Engineer: The target is an HTH hxlR-type domain-containing protein from Actinomycetes.

Target sequence: MTVGVRAEDHPLTWAVRHIGDWWTLEMLHDAYDGLTHFEEFRDSRQWAPGVVANRLDTLVRTGLMAHMPSDSEPRHDAYVLTELGRSLRPVLLALAAWANGRLPAGRRSVVLVDAATGQEVDPVLVDRATGRRVDTAAHVFAAGPAASAAVRARYTTSAPGMNPPPE

Starting minibinder: MRNMYDVIHENVKRILREAGLDKEPAVDPYISPRPNLAVVYVYDEKGMPLFLVKLYADGRVKAEGKLSKEVVRRIQEKHREYLASQ

Backbone model:
Amino acid sequence: MTVGVRAEDHPLTWAVRHIGDWWTLEMLHDAYDGLTHFEEFRDSRQWAPGVVANRLDTLVRTGLMAHMPSDSEPRHDAYVLTELGRSLRPVLLALAAWANGRLPAGRRSVVLVDAATGQEVDPVLVDRATGRRVDTAAHVFAAGPAASAAVRARYTTSAPGMNPPPE
Amino acid sequence: MRNMYDVIHENVKRILREAGLDKEPAVDPYISPRPNLAVVYVYDEKGMPLFLVKLYADGRVKAEGKLSKEVVRRIQEKHREYLASQ
């Protein structure tokens, strides 16, 4: 019997628990656009009020947003990005760029621009240390220090310079 | 010449420090159908928001969370000063 890599051994498993629902990145996008109150989220997406409430509660429970009581009148609370929730903006930008890549420039309805120049930008993922794109064959997954035995077995032969000769 | 978000960061950081809130603000662009300019977040050590401040291109400033009216007023004044200088 072949021992496979378990779902909980992969970093994307953790990520999916936070952003794996289809609506999550849409609500986070609304939060990045400055929406903070229940009514703003409700009106942005035309979802039923109970759906909006449950989804905001989920974002709070998963630590992507925080519920902040309001002292203002009328009294209504704010839902605000945590530092964790804010840190997902690069992921959202990459996903939006991927989606826009299917369209000619004249057909794109929302674009990322340089705030100072107004010029449209096309974000790509690069290694911070080298500035090189990471979506090439030169970059591979490998077992990390916390890898289970199954993960280490799976990735030991795929790491550059670590592949043993065939048995 | 420093860009607008660096100016916002410096002004908010100074105002917070003078008010006894020695916290590092995080400044994001605020892109929306509204006439928005920036949002400033301040977090505790666990990454939970203490407050945020929305700065609008028309000079308005709005805060969420617990921040004194005096601090908000000082941020409002500095924001309007900067916009008028542009």

Analyst: All structures and outcomes here come from computation, and none from experiment.

Engineer: In which direction does E64D push binding?

Analyst: Nowhere much; predicted binding stays put. The binder's Glu64, on the fourth strand, hydrogen-bonds to target His37 and rests against Ala78. Aspartate keeps the charge and the Ala78 contact, but it is shorter and loses the hydrogen bond, which therefore seems to contribute little. The starting sequence remains the best design so far.

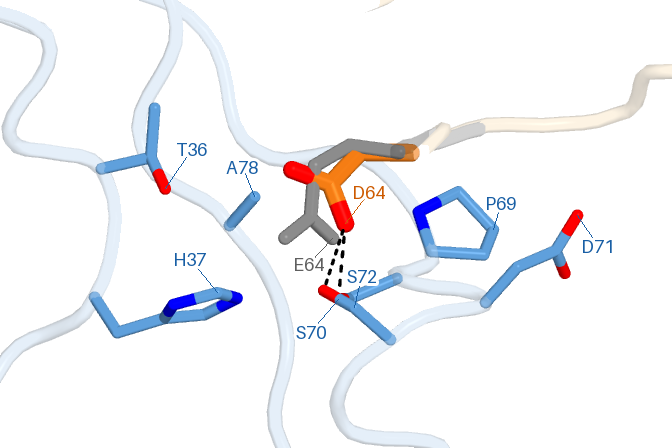
E64D, with the old side chain gray, the new one orange, and target residues including Thr36, His37 and Ala78 blue. Here and below, any dashes link polar atoms that lie close in one sampled model; the text follows the consensus of the predictions, so the two can differ.

Engineer: Does D28Y raise, lower or preserve binding?

Analyst: It is predicted to preserve it. Asp28, on the binder's first strand, forms a salt bridge with target Arg86. Tyrosine still lies against that arginine but cannot pair with its charge, and binder Pro29 loses contact with target Arg89. Either those losses are cheap or the ring makes up for them. Asp28 stays.

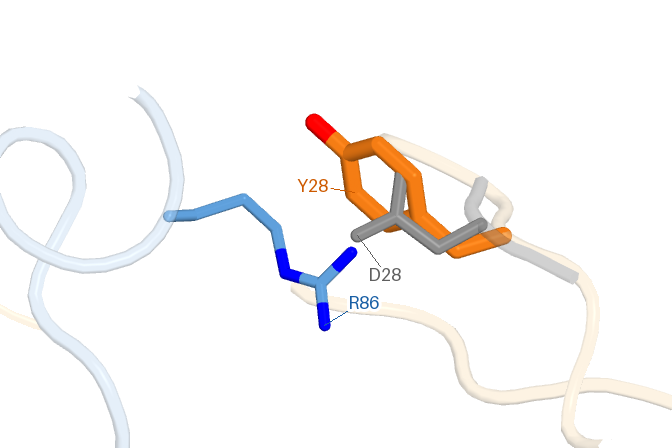
D28Y beside target Arg86.

Engineer: Does P49L make this binder stickier?

Analyst: No, it is predicted to be far less sticky. Pro49 sits in a binder loop, nestled against target Ala66, Met68, Val80 and Thr82. With leucine, the binder cannot be placed reliably on the target, so there are no new contacts to inspect. Proline's compact ring may both fit this patch and hold the loop in shape.

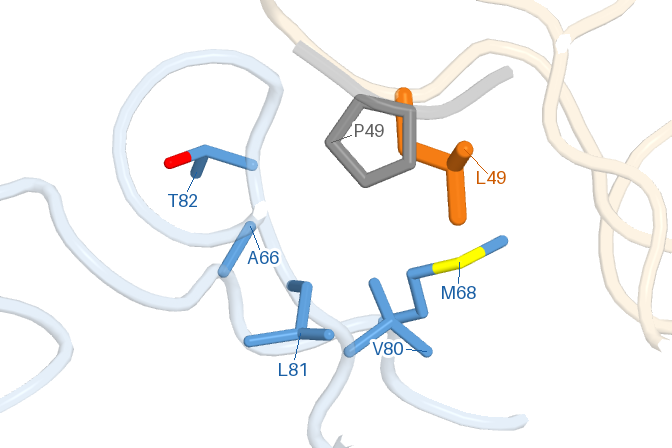
P49L among target Ala66, Met68, Val80 and Thr82.

Engineer: Should I worry about what P49Y does to binding?

Analyst: Yes, binding is predicted to worsen greatly. Again no dependable arrangement of the complex emerges. An aromatic ring serves no better than leucine's branched chain, which suggests that hydrophobic bulk cannot substitute for proline's shape or backbone restraint. The binder keeps Pro49.

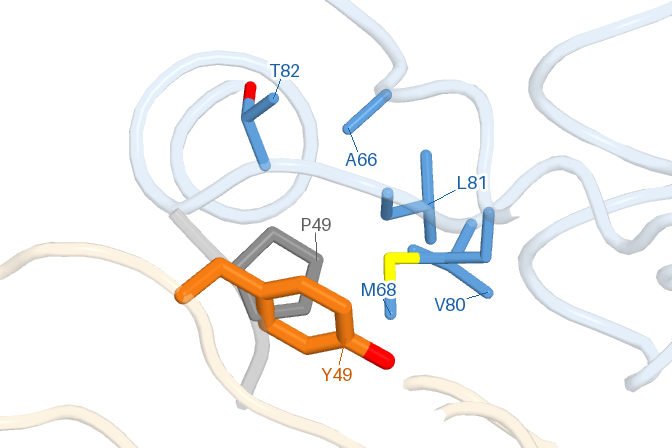
P49Y with target Ala66, Met68, Val80 and Thr82.

Engineer: What happens to binding in the R34A design?

Analyst: It is predicted to go up. Arg34, in a binder loop, only grazes target Leu35, and alanine makes no lasting contact, so the contacts don't explain the gain. Perhaps a long, charged side chain was a burden where it had no partner. This becomes the best design so far.

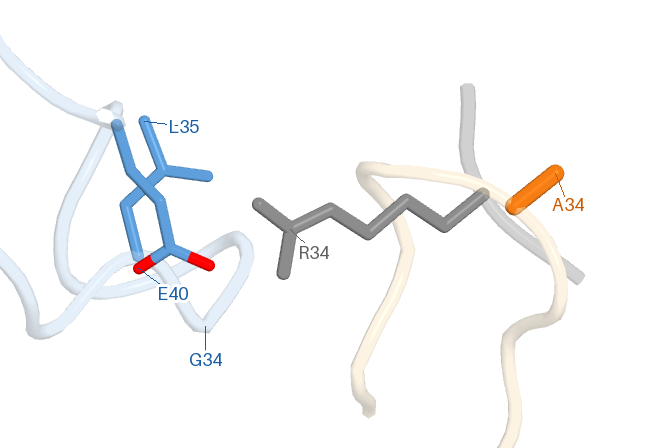
R34A near target Gly34, Leu35 and Glu40.

Engineer: On top of R34A, which way does N36P push binding?

Analyst: Sharply downward, in the prediction. The binder's loop residue Asn36 has no persistent target contact at this stage, whereas proline touches target Gly34. That added contact doesn't account for the drop. Proline restricts the backbone and removes its amide hydrogen, which this part of the loop may not tolerate. Asn36 stays.

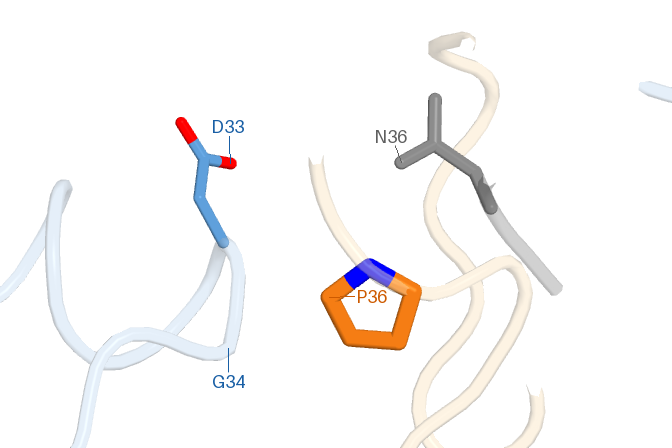
N36P alongside target Asp33 and Gly34.

Engineer: Tell me whether K54R raises, lowers or preserves binding.

Analyst: It lowers predicted binding a great deal. Lys54, on the binder's third strand, hydrogen-bonds to the target's Gly34 backbone and to Thr36, and also lies against that threonine. Arginine retains only the bond to Gly34, and binder Tyr41 loses touch with target Leu81. The charge is unchanged, so the likely problem is fitting arginine's broad, flat tip where lysine's small amine sat. Lys54 is kept.

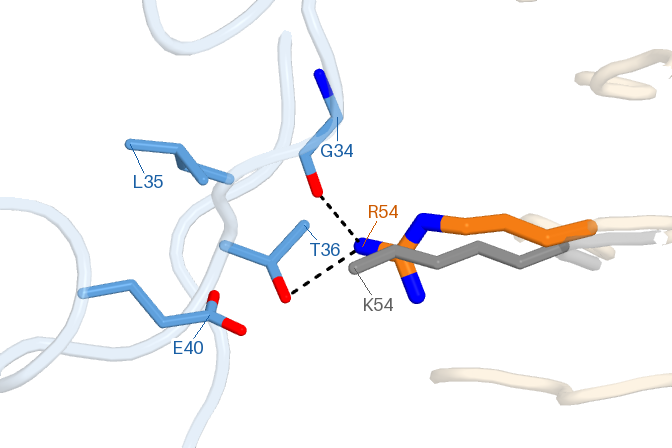
K54R with target Gly34, Leu35, Thr36 and Glu40.

Engineer: Is the binder stickier with Y43R?

Analyst: No, the modelled binding is much weaker. Tyr43, on the binder's second strand, hydrogen-bonds to the backbone of target Leu81 and sits against Thr82, Glu83 and Arg86. The arginine design has no trustworthy bound position. It gives up the ring and would bring positive charge toward Arg86, and either could be responsible. Tyr43 stays.

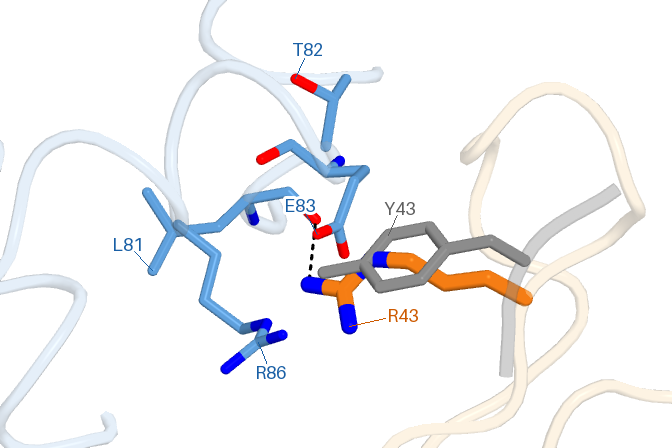
Y43R next to target Leu81, Thr82, Glu83 and Arg86.

Engineer: Should I worry about what Y41R does to binding?

Analyst: Yes, binding is predicted to worsen, though less than with Y43R. Tyr41, on the same binder strand, covers target Val80, Leu81 and Arg86. Arginine keeps the Leu81 contact and adds a hydrogen bond to the target's Ala31 backbone, but it leaves Val80 and puts its charge close to Arg86. Repulsion and lost packing probably outweigh the new bond, and the replacement is dropped.

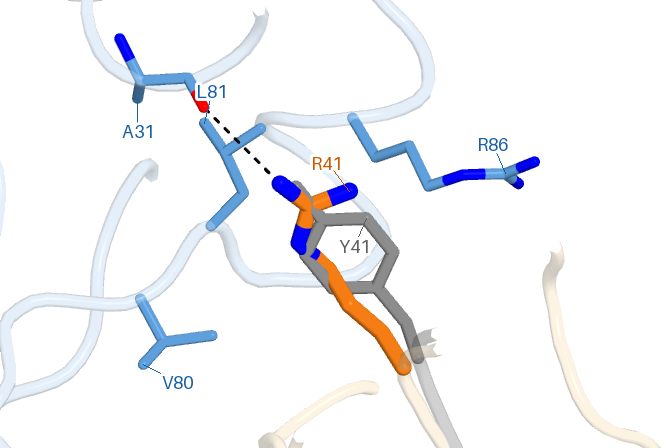
Y41R among target Ala31, Val80, Leu81 and Arg86.

Engineer: What happens to binding with G47N?

Analyst: It is expected to go down. Gly47, in a binder loop, makes a backbone-to-backbone hydrogen bond with target Glu83. Asparagine keeps that bond and also leans on Glu83, so the contacts offer no explanation. The loop may need a backbone shape that glycine adopts more easily. Gly47 remains.

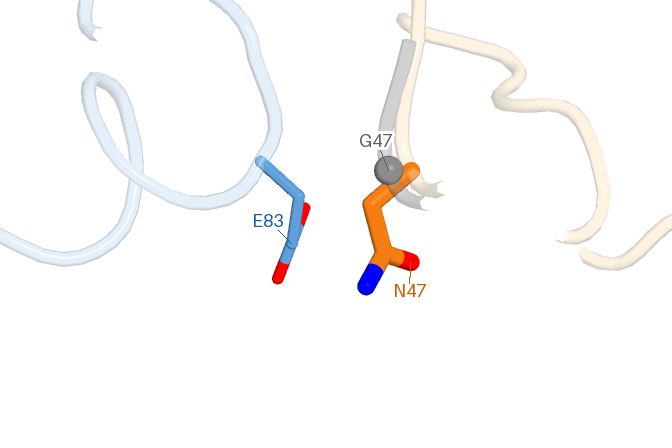
G47N beside target Glu83.

Engineer: In which direction does P33Y move binding?

Analyst: Neither way; computed binding is about the same. The binder's loop residue Pro33 has no stable target contact, and tyrosine merely brushes target Tyr32, Asp33 and Arg89. Elsewhere, binder Lys66 gains a salt bridge with target Asp71, while binder Tyr30 comes away from target Asp33 and Gly34. These changes may cancel. The best design so far still carries only R34A.

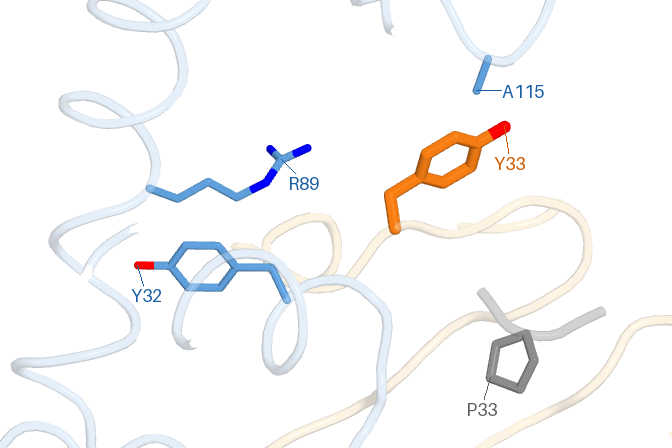
P33Y, with the old binder laid onto the new pose, near target Tyr32, Arg89 and Ala115.

Engineer: Does S32D raise, lower or preserve binding?

Analyst: It lowers it, by the prediction. In the best design so far, the binder's loop residue Ser32 makes only glancing contact with target Asp33. Aspartate gains a backbone-to-backbone hydrogen bond with that residue and touches target Leu35. However, it also brings a negative charge near an acidic side chain, which may cost more than those contacts return. Ser32 stays.

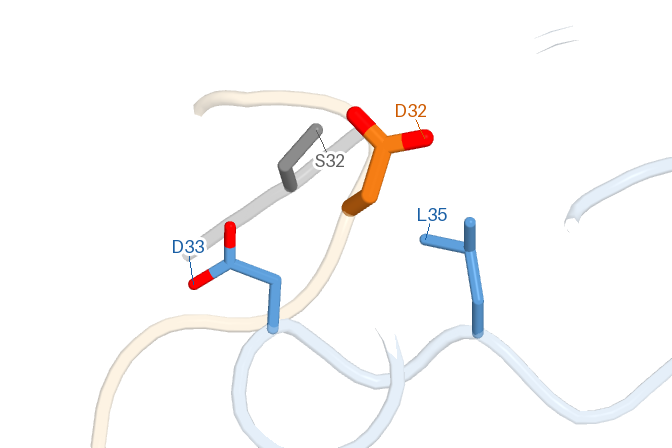
S32D with target Asp33 and Leu35.

Engineer: Does V39L make the binder stickier?

Analyst: Yes, it is predicted to be stickier. Val39, on the binder's second strand, has no sustained contact with the target. Leucine reaches one carbon farther and settles against target Gly34. Glycine leaves its backbone exposed, so a longer nonpolar side chain plausibly fills the space above it. V39L joins R34A in the best design so far.

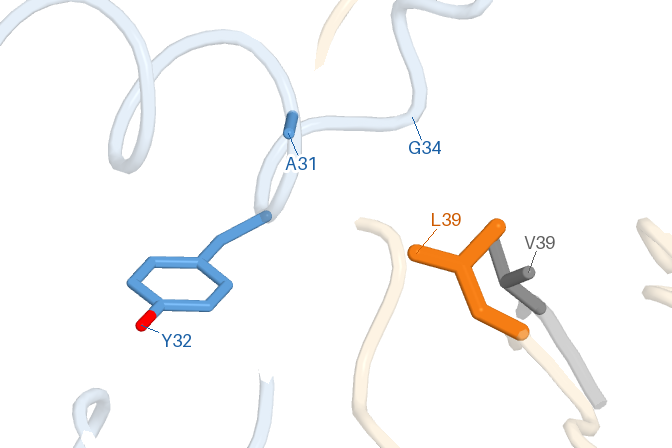
V39L near target Ala31, Tyr32 and Gly34.

Engineer: Should I worry about what Y30P does to binding?

Analyst: No, it is predicted to enhance it. Tyr30, in a binder loop, rests on target Asp33. Proline gives up that contact, but its backbone hydrogen-bonds to target Arg89. Its binder neighbours gain backbone hydrogen bonds too: Pro29 to target Arg89, and Ile31 and Ser32 to target Asp33. Proline probably favors a loop shape that presents the backbone to these partners. Y30P is carried forward.

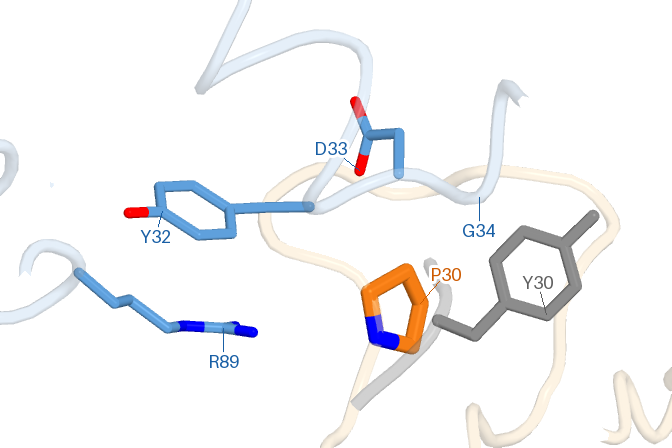
Y30P with target Tyr32, Asp33, Gly34 and Arg89.

Engineer: What happens to binding in the I31L design?

Analyst: It is expected to stay put. Ile31, in the same binder loop, fits against target His29, Tyr32, Arg89 and Leu93. Leucine trades Leu93 for Leu92 and keeps the backbone hydrogen bond to target Asp33. Meanwhile, binder Pro30 loses its bond to Arg89 and comes against Asp33. The patch seems to accept either branched side chain, and Ile31 is retained.

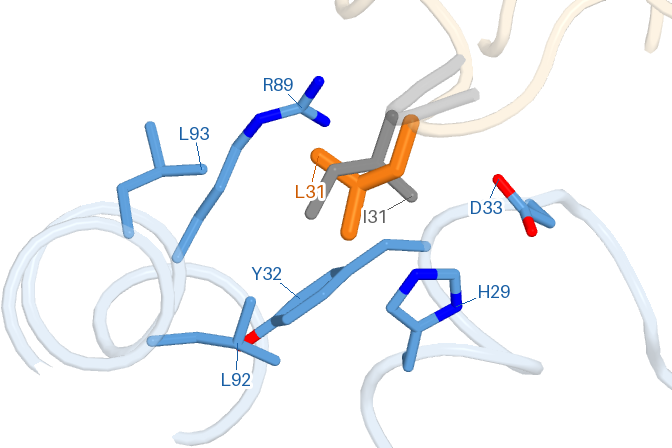
I31L among target His29, Tyr32, Asp33, Arg89, Leu92 and Leu93.

Engineer: Which design is best overall?

Analyst: Y30P/R34A/V39L, which is predicted to bind far better than the start, with a confidently modelled interface.

Its sequence: MRNMYDVIHENVKRILREAGLDKEPAVDPPISPAPNLALVYVYDEKGMPLFLVKLYADGRVKAEGKLSKEVVRRIQEKHREYLASQ

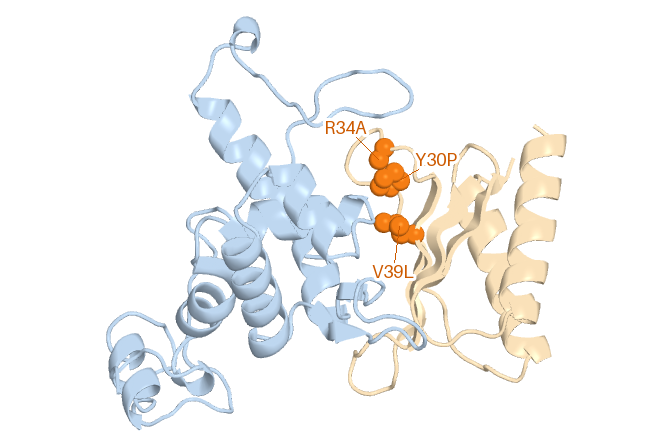
The whole final complex, with the target pale blue, the binder pale orange and the Y30P/R34A/V39L side chains as orange spheres.

Engineer: What does this target want from a binder?

Analyst: The predictions favor tyrosines at binder positions 41 and 43, against the target stretch from Val80 to Arg86, and a compact proline at 49, against target Ala66, Met68, Val80 and Thr82. Binder Met48 and Leu52 add nonpolar contact there, though neither is varied. Glycine is preferred at binder position 47, and lysine at 54, where it bonds to target Gly34 and Thr36.

They also favor leucine at binder position 39 to reach target Gly34, alanine over arginine at binder position 34, and proline at 30, in a loop whose backbone engages target Asp33 and Arg89. Isoleucine or leucine suits binder position 31, while 28, 33 and 64 tolerate the replacements tried.

In the binder, the predictions argue against arginine at 41, 43 or 54, bulkier residues at 49, asparagine at 47, proline at 36 and aspartate at 32. Several of those add a contact and still weaken predicted binding, so weigh any new contact against nearby charge, fit and backbone shape.